Side-chain substitutions in a nanobody directed at an acyl carrier protein

The starting design, a 123-residue nanobody (VHH), had no reliably predicted position on its target, the polyketide-8 synthase acyl carrier protein from an unclassified Streptomyces. Nothing was measured in the laboratory: structures and effects alike were computed.

Target sequence: MTAIKADDKQQIKEIICDILELEEDEISETSRFVEEHDADSMRLIEILSSLELNLGVTIEQADLPRMVNLAGVYEVVAEAAR

Starting design: QVQLQESGGGLVQPGGSLRLSCAASGDISNALIIGWYRQAPGHQRELVAVKVRFRPSKYTESVKGRFTISRDNARKMVYLQMNSLKPEDTAVYYCNAILPLDDLSFDGVYMYWGQGTQVTVSS

Folding the sequences together gives this model.
């Protein structure tokens, strides 16, 4: 079971929207950070470090290519939190 | 390719201080992030301190105000100053650096990890 709690999903979404300077209605689970929301490598690294600090998880380098949208982030965080 | 090697760990009494050092075998001045992680037995590895390029340093709540991350690019060093140490700070500490392989894309980064240095705070 790789689903995460609704409160954790909301926290993740808020962190990402804050870093990408988006309102919550401007992003969907499948919209891509780089191609659709102007994320660059600095913003993506900022997201990674903020998730690790706020959620107490460690994200492996092998999982970074999966963190292309909210759905991918939710899966990676759920797996890292186990 | 870059290799990282930590040093400066050891046994210290509660309330004491240690300065961890992380020597890099190559130039890390272009690192996007430098950080320190720790892992106590039976626990997940956790991020303790992080410096993202162009941002203020950030710390996990349990060490905020006691630990300071810094770097010396000329000497290719990353540091963690640890003050007011507590028994719960006992762990293996690892330094980490994320460098761009290509400044133009997310998949152009690589994470480098050190071997770890043991910090033991006796109680």
């Amino acid at each position: 079971m790789t689903a995460i709690k609704a409160d954790d999903k909301q926290q993740i979404k808020e962190i990402i929207c804050d870093i990408l300077e988006l309102e919550e209605d401007e992003i969907s689970e499948t919209s891509r950070f780089v191609e659709e929301h102007d994320a660059d490598s600095m913003r993506l690294i900022e997201i990674l470090s903020s998730l690790e600090l706020n959620l107490g998880v460690t994200i492996e380098q092998a999982d970074l290519p999966r963190m292309v949208n909210l759905a991918g982030v939710y899966e990676v965080v759920a797996e890292a939190a186990r | 390719q870059v290799q990282l090697q930590e040093s400066g760990g050891g046994l210290v009494q509660p309330g004491g201080s240690l300065r961890l050092s992380c020597a890099a075998s190559g130039d890390i001045s272009n690192a996007l992030i430098i950080g320190w992680y720790r892992q106590a037995p039976g626990h997940q590895r956790e991020l303790v301190a992080v410096k993202v390029r162009f941002r203020p340093s950030k710390y996990t709540e349990s060490v905020k105000g006691r630990f300071t991350i810094s770097r010396d690019n000329a000497r290719k060093m990353v540091y963690l100053q640890m003050n007011s140490l507590k028994p719960e700070d006992t762990a293996v500490y690892y330094c980490n650096a994320i460098l761009p392989l290509d400044d133009l894309s997310f998949d152009g980064v690589y994470m480098y990890w050190g071997q770890g240095t043991q910090v033991t705070v006796s109680s």

Residues were numbered sequentially along each chain, without an antibody numbering scheme. All substitutions were in the binder, and each trial was built on and compared with the working design, the best so far.

In trial 1, with p.Arg53Val/p.Lys58Ile/p.Met111Tyr, predicted binding came out weaker than for the working design. Two positive charges in CDR2 gave way to branched hydrophobic groups, and CDR3 gained a ring. Neither version docked reliably, so contacts could not explain the loss.

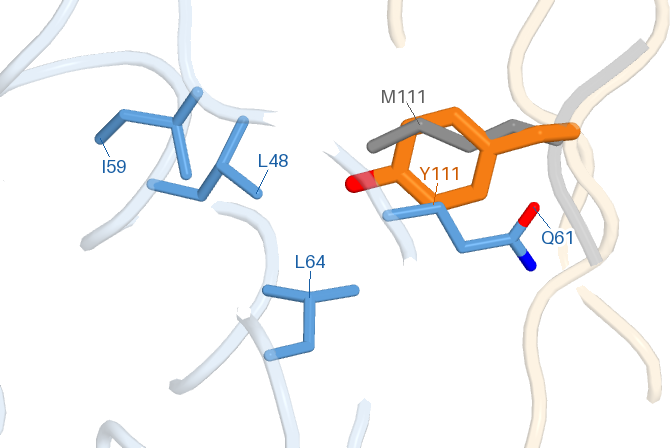
p.Met111Tyr with target Leu48, Ile59, Gln61 and Leu64, showing the old side chain in gray, the new in orange and the target's residues in blue. The close-ups each come from a single predicted structure, whose polar contacts are dashed; some don't hold up in repeat predictions, and the text doesn't count them.

In trial 2, p.Ser105Asn weakened the modelled interaction. A small CDR3 hydroxyl became a larger amide, with no identifiable partner for either.

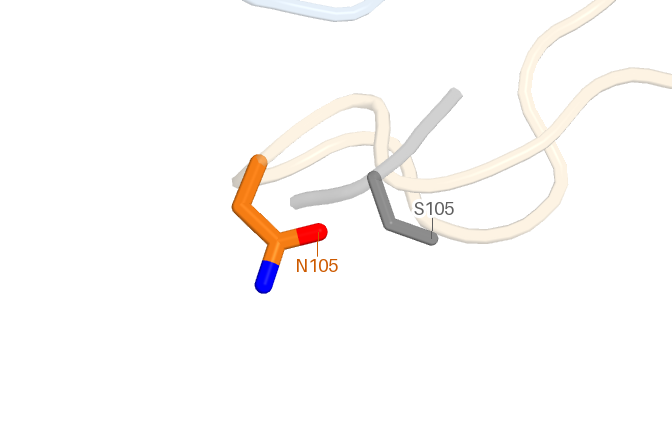
p.Ser105Asn, with the old binder laid onto the new pose and no target residue close enough to draw.

In trial 3, adopting p.Lys58Met/p.Tyr110Arg/p.Met111Asp was expected to loosen the hold on the target. CDR2 lost a charge and CDR3 gained adjacent opposite charges, while the placement stayed uncertain.

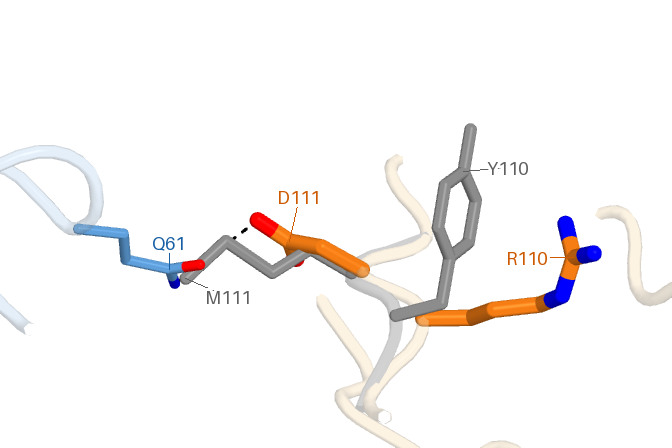
p.Tyr110Arg/p.Met111Asp with target Gln61, the old binder laid onto the new pose.

In trial 4, the binder carrying p.Met111Leu underperformed the working design in predicted binding. This CDR3 side chain stayed hydrophobic but became branched and less flexible. No dependable contacts accounted for the decline.

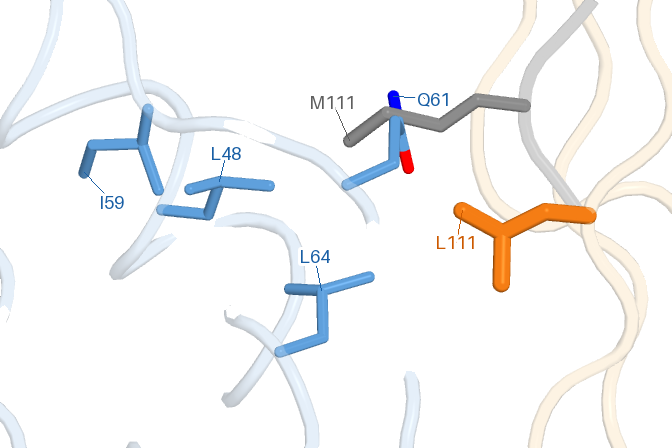
p.Met111Leu with target Leu48, Ile59, Gln61 and Leu64.

In trial 5, with p.Val50Ile/p.Arg55Lys/p.Tyr110Val included, the binder was predicted to trail the working design. Two conservative CDR2 changes accompanied the loss of a CDR3 ring, and the interface remained undefined.

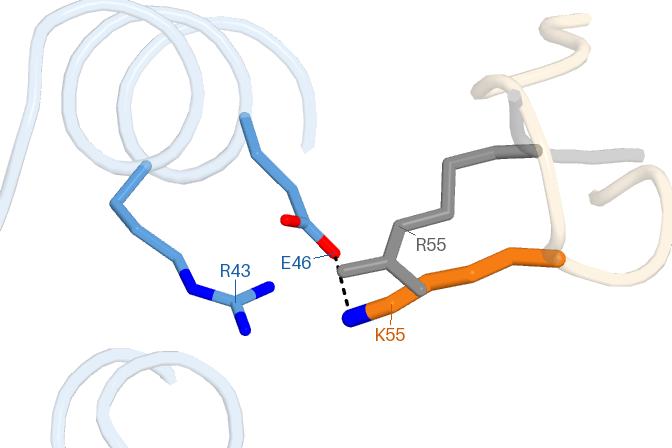
p.Arg55Lys with target Arg43 and Glu46.

In trial 6, with p.Ser105Ile/p.Phe106Val/p.Val109Pro, computed binding came out weaker. CDR3 lost a hydroxyl and an aromatic ring and gained a backbone-restricting proline, without settling on the target.

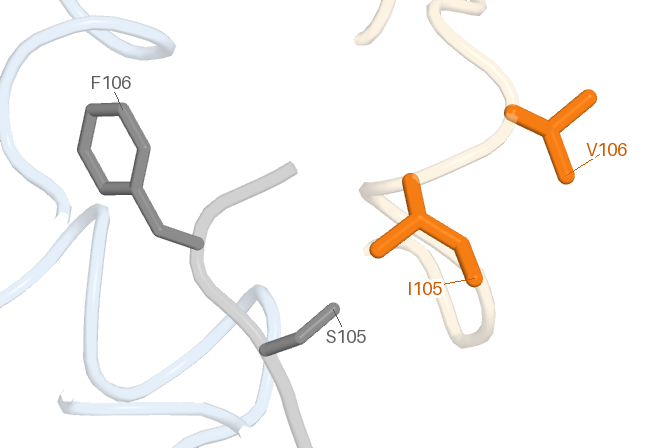
p.Ser105Ile/p.Phe106Val, with the old binder laid onto the new pose and no target residue within drawing range.

In trial 7, p.Arg55Tyr/p.Lys58Ile/p.Phe106Val weakened the predicted interaction. CDR2 shed two positive charges and the hydrophobic group at 106 shrank, but the docking was too uncertain to suggest a cause.

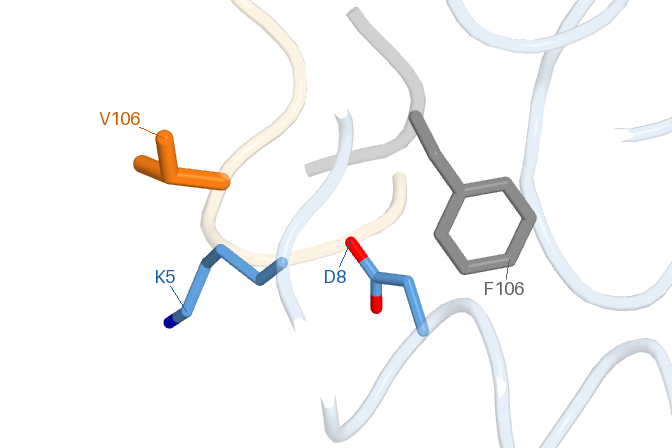
p.Phe106Val with target Lys5 and Asp8, the old binder laid onto the new pose.

In trial 8, adopting p.Phe106Met was expected to leave the target held about equally tightly. A flexible hydrophobic chain replaced the ring, neither had trustworthy contacts, and the substitution was not kept.

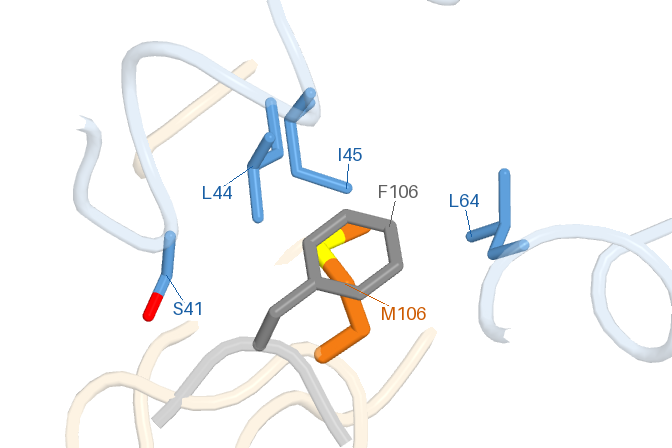
p.Phe106Met with target Ser41, Leu44, Ile45 and Leu64.

In trial 9, the binder carrying p.Val52Asp/p.Arg55Asn/p.Tyr59Ile fell below the working design in modelled binding. CDR2 became more negative and lost a ring, with no clear binding mode emerging.

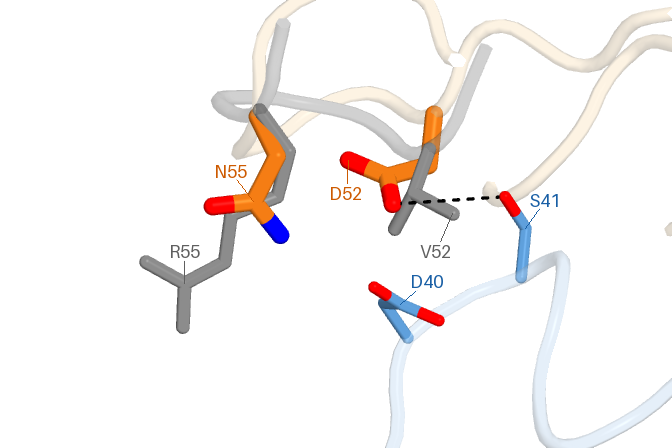
p.Val52Asp/p.Arg55Asn with target Asp40 and Ser41, the old binder laid onto the new pose.

In trial 10, with p.Arg55His/p.Phe106Ile/p.Met111Tyr included, the binder was predicted to underperform the working design. CDR3 lost a ring at 106 and gained one at 111, while CDR2 took a shorter, largely neutral side chain. Their partners could not be established.

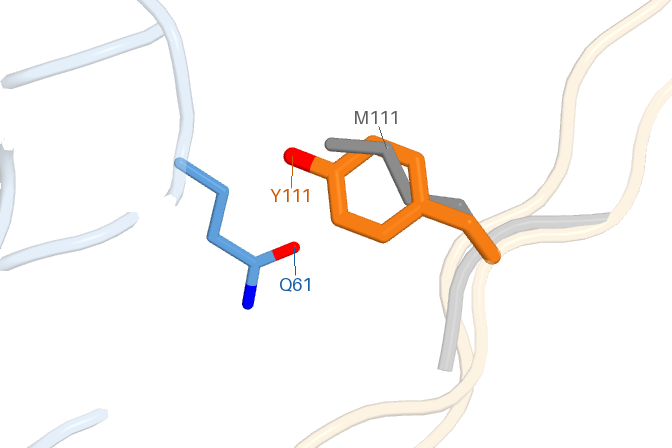
p.Met111Tyr with target Gln61, the old binder laid onto the new pose.

In trial 11, with p.Arg55Leu/p.Phe106Tyr/p.Tyr110Ile, predicted binding came out weaker. Positions 55 and 110 became aliphatic and the ring at 106 gained a hydroxyl, but the orientation stayed unresolved.

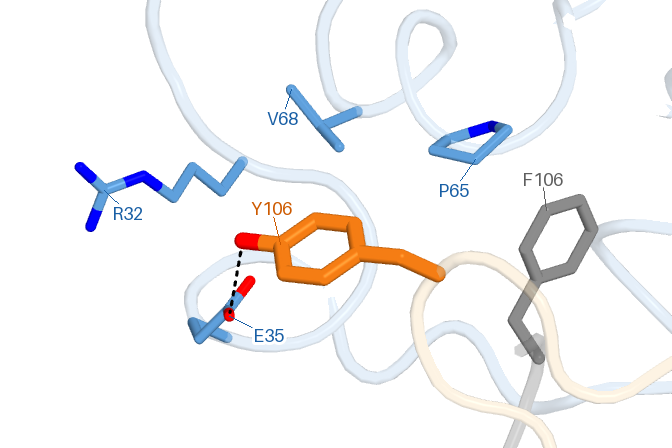
p.Phe106Tyr with target Arg32, Glu35, Pro65 and Val68, the old binder laid onto the new pose.

In trial 12, p.Leu32Ile/p.Arg55Phe/p.Ile98Leu weakened the computed interaction. Side-chain branching shifted in CDR1 and CDR3, and a ring replaced a charge in CDR2. Contacts again offered no explanation.

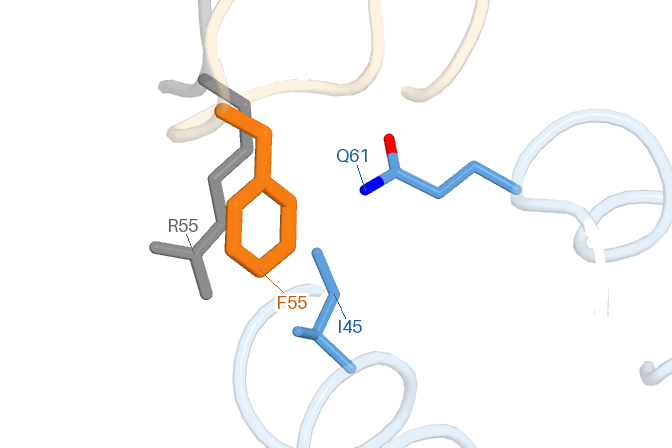
p.Arg55Phe with target Ile45 and Gln61, the old binder laid onto the new pose.

In trial 13, adopting p.Arg55Tyr/p.Ser105Leu/p.Tyr110His was expected to weaken the hold on the target. An added CDR2 ring, a more hydrophobic residue at 105 and a smaller ring at 110 produced no credible docking.

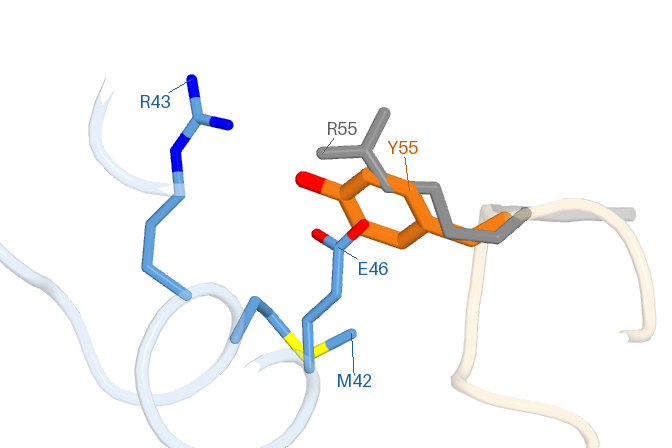
p.Arg55Tyr with target Met42, Arg43 and Glu46.

In trial 14, the binder carrying p.Tyr59His/p.Phe106Tyr/p.Tyr110Phe underperformed in predicted binding. All three positions stayed aromatic while their polarity changed, and the placement remained doubtful. The starting sequence was still the working design.

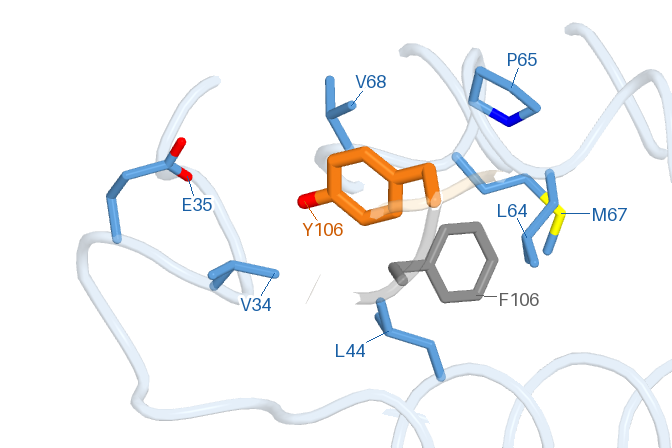
p.Phe106Tyr with target Val34, Glu35, Leu44, Leu64, Pro65, Met67 and Val68.

In trial 15, with p.Phe106Trp/p.Val109Ile/p.Met111Phe included, the binder was predicted to outbind the working design. These three CDR3 positions, previously without dependable contacts, now had defined partners. Trp106 lay against target Leu44, Leu48, Leu64 and Met67 and hydrogen-bonded to the backbone of the last two. Ile109 met target Ile45, and Phe111 rested on target Leu48, Gln61 and Leu64.

The larger side chains plausibly covered this mostly hydrophobic, helical surface better, and tryptophan offered a ring NH that phenylalanine lacks. No single substitution could be credited, and all three were carried forward.

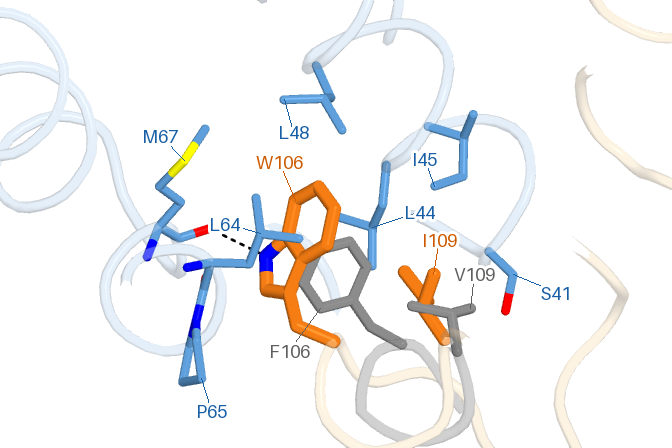
p.Phe106Trp/p.Val109Ile with target Ser41, Leu44, Ile45, Leu48, Leu64, Pro65 and Met67.

In trial 16, with p.Ile33Arg, predicted binding came out far stronger than for the working design. In CDR1, Ile33 had only nestled against target Ile45. Arg33 preserved that contact and added a hydrogen bond to target Ser49 and a salt bridge with target Glu52. Elsewhere, binder Leu32 gained contact with target Met42, and binder Val52 with target Ile45.

Arginine probably suited this helix because its hydrocarbon stem could cover the isoleucine while its charged tip reached polar residues on the following turns. The gain belonged to this one substitution, which was retained.

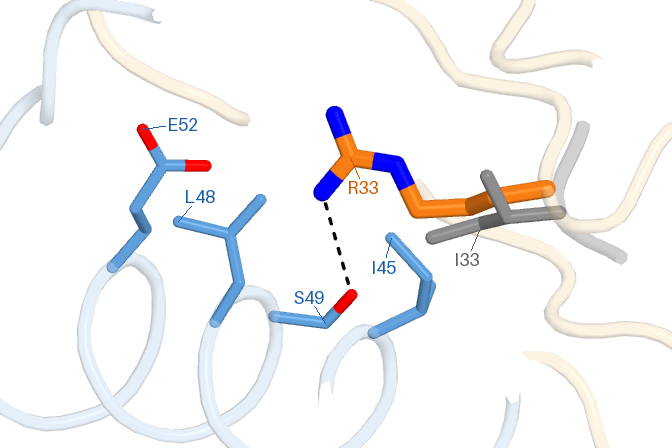
p.Ile33Arg with target Ile45, Leu48, Ser49 and Glu52.

In trial 17, p.Arg55Ser/p.Trp106Phe/p.Tyr110Phe left the modelled interaction about unchanged. Arg55 had lain against target Glu46 and formed a salt bridge with it, but also sat near the like charge of target Arg43. Ser55 avoided that proximity and made just a hydrogen bond to Glu46. Phe106 kept target Leu44, Leu64 and Met67 but lost Leu48 and the tryptophan's hydrogen bonds. Phe110 pressed against target Gln61, which Tyr110 had only grazed.

The backbones of binder Ile109 and Phe111 also gained hydrogen bonds to target Gln61, and Ile109 reached target Leu64, whereas the backbone of binder Asp103 lost its bond to target Ser41. Gains and losses may have cancelled, and the set was not kept.

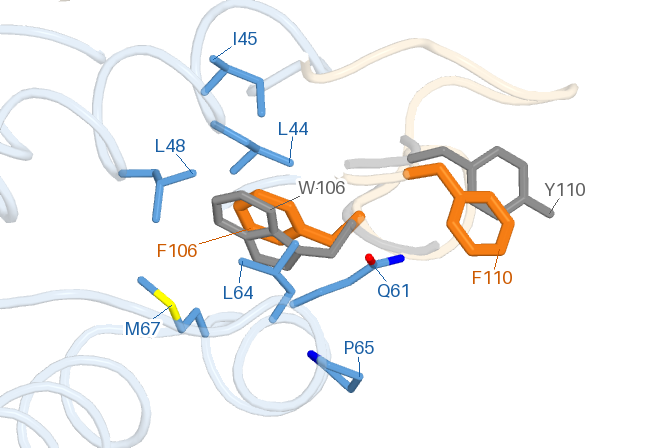
p.Trp106Phe/p.Tyr110Phe with target Leu44, Ile45, Leu48, Gln61, Leu64, Pro65 and Met67.

In trial 18, adopting p.Pro100Ala/p.Asp103Lys/p.Leu104Tyr was expected to tighten the hold on the target. In CDR3, Pro100 had lacked a consistent contact, whereas Ala100 brushed target Ser41. Lys103 kept the backbone hydrogen bond that Asp103 had made to Ser41 and added one between the two backbones. Leu104 had only skimmed target Val34, Ala39 and Ser41, while Tyr104 lay against target Asp40 and bonded to Ser41 through its backbone. Binder Val52 shifted from target Ile45 to Met42, and binder Ile109 gained target Ser41 and Leu44.

Removing the proline may have let the loop fit the start of this target helix more closely. The charge reversal may also have suited an acidic target, although Lys103 formed no salt bridge. These effects were not separated, and all three substitutions were carried forward.

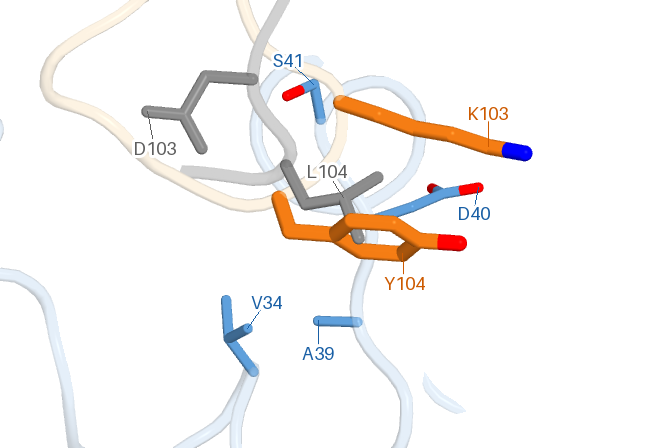
p.Asp103Lys/p.Leu104Tyr with target Val34, Ala39, Asp40 and Ser41.

In trial 19, the binder carrying p.Lys58Gly roughly matched the working design in predicted binding. In CDR2, Lys58 had made glancing contact with target Ser50 and Leu53, and Gly58 still grazed Leu53. The side chain apparently contributed little, and the substitution was not adopted.

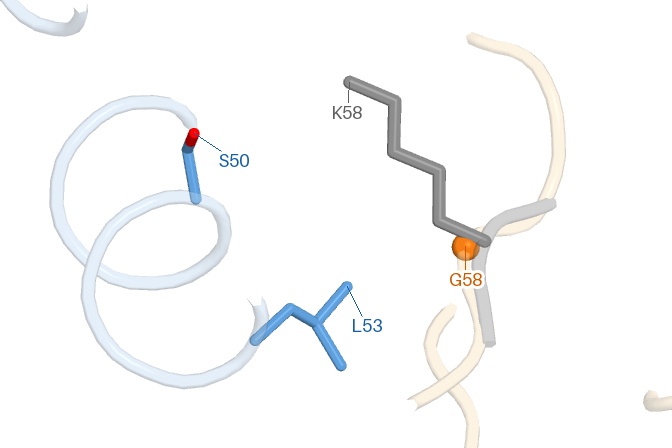
p.Lys58Gly with target Ser50 and Leu53.

The best design overall came from trial 18 and carried p.Ile33Arg/p.Pro100Ala/p.Asp103Lys/p.Leu104Tyr/p.Phe106Trp/p.Val109Ile/p.Met111Phe. Its predicted binding was far stronger than at the start, and its interface was modelled with confidence.

Final design: QVQLQESGGGLVQPGGSLRLSCAASGDISNALRIGWYRQAPGHQRELVAVKVRFRPSKYTESVKGRFTISRDNARKMVYLQMNSLKPEDTAVYYCNAILALDKYSWDGIYFYWGQGTQVTVSS

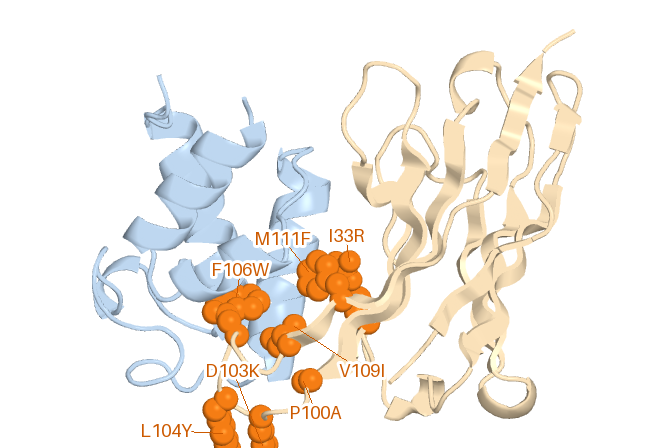
The whole final complex, with the target in pale blue, the binder in pale orange and side chains that differ from the start as orange spheres.

The predictions favored large hydrophobic CDR3 side chains, Trp106, Ile109 and Phe111, over the patch formed by target Leu44, Ile45, Leu48, Leu64 and Met67. The clearest single preference was for a long, positively charged residue at binder position 33, where arginine spanned target Ile45, Ser49 and Glu52. The favored design also bonded its backbone to target Ser41 through positions 102 to 104, and to target Gln61 through 109 and 111. Around this core, binder Leu32 and residues 52 to 54 covered target Met42, binder Leu47 and Val50 met target Leu53, and the framework's Tyr37 hydrogen-bonded to target Glu52.

The predictions argued against a short, purely hydrophobic residue at 33. Leucine at 111 and asparagine at 105 were each disfavored alone, as were combinations placing valine, isoleucine or tyrosine at 106, though only in designs whose placement was uncertain. They gave no support for stripping the side chain from 58, or for giving up Trp106 and Arg55, a loss that only broke even alongside Phe110.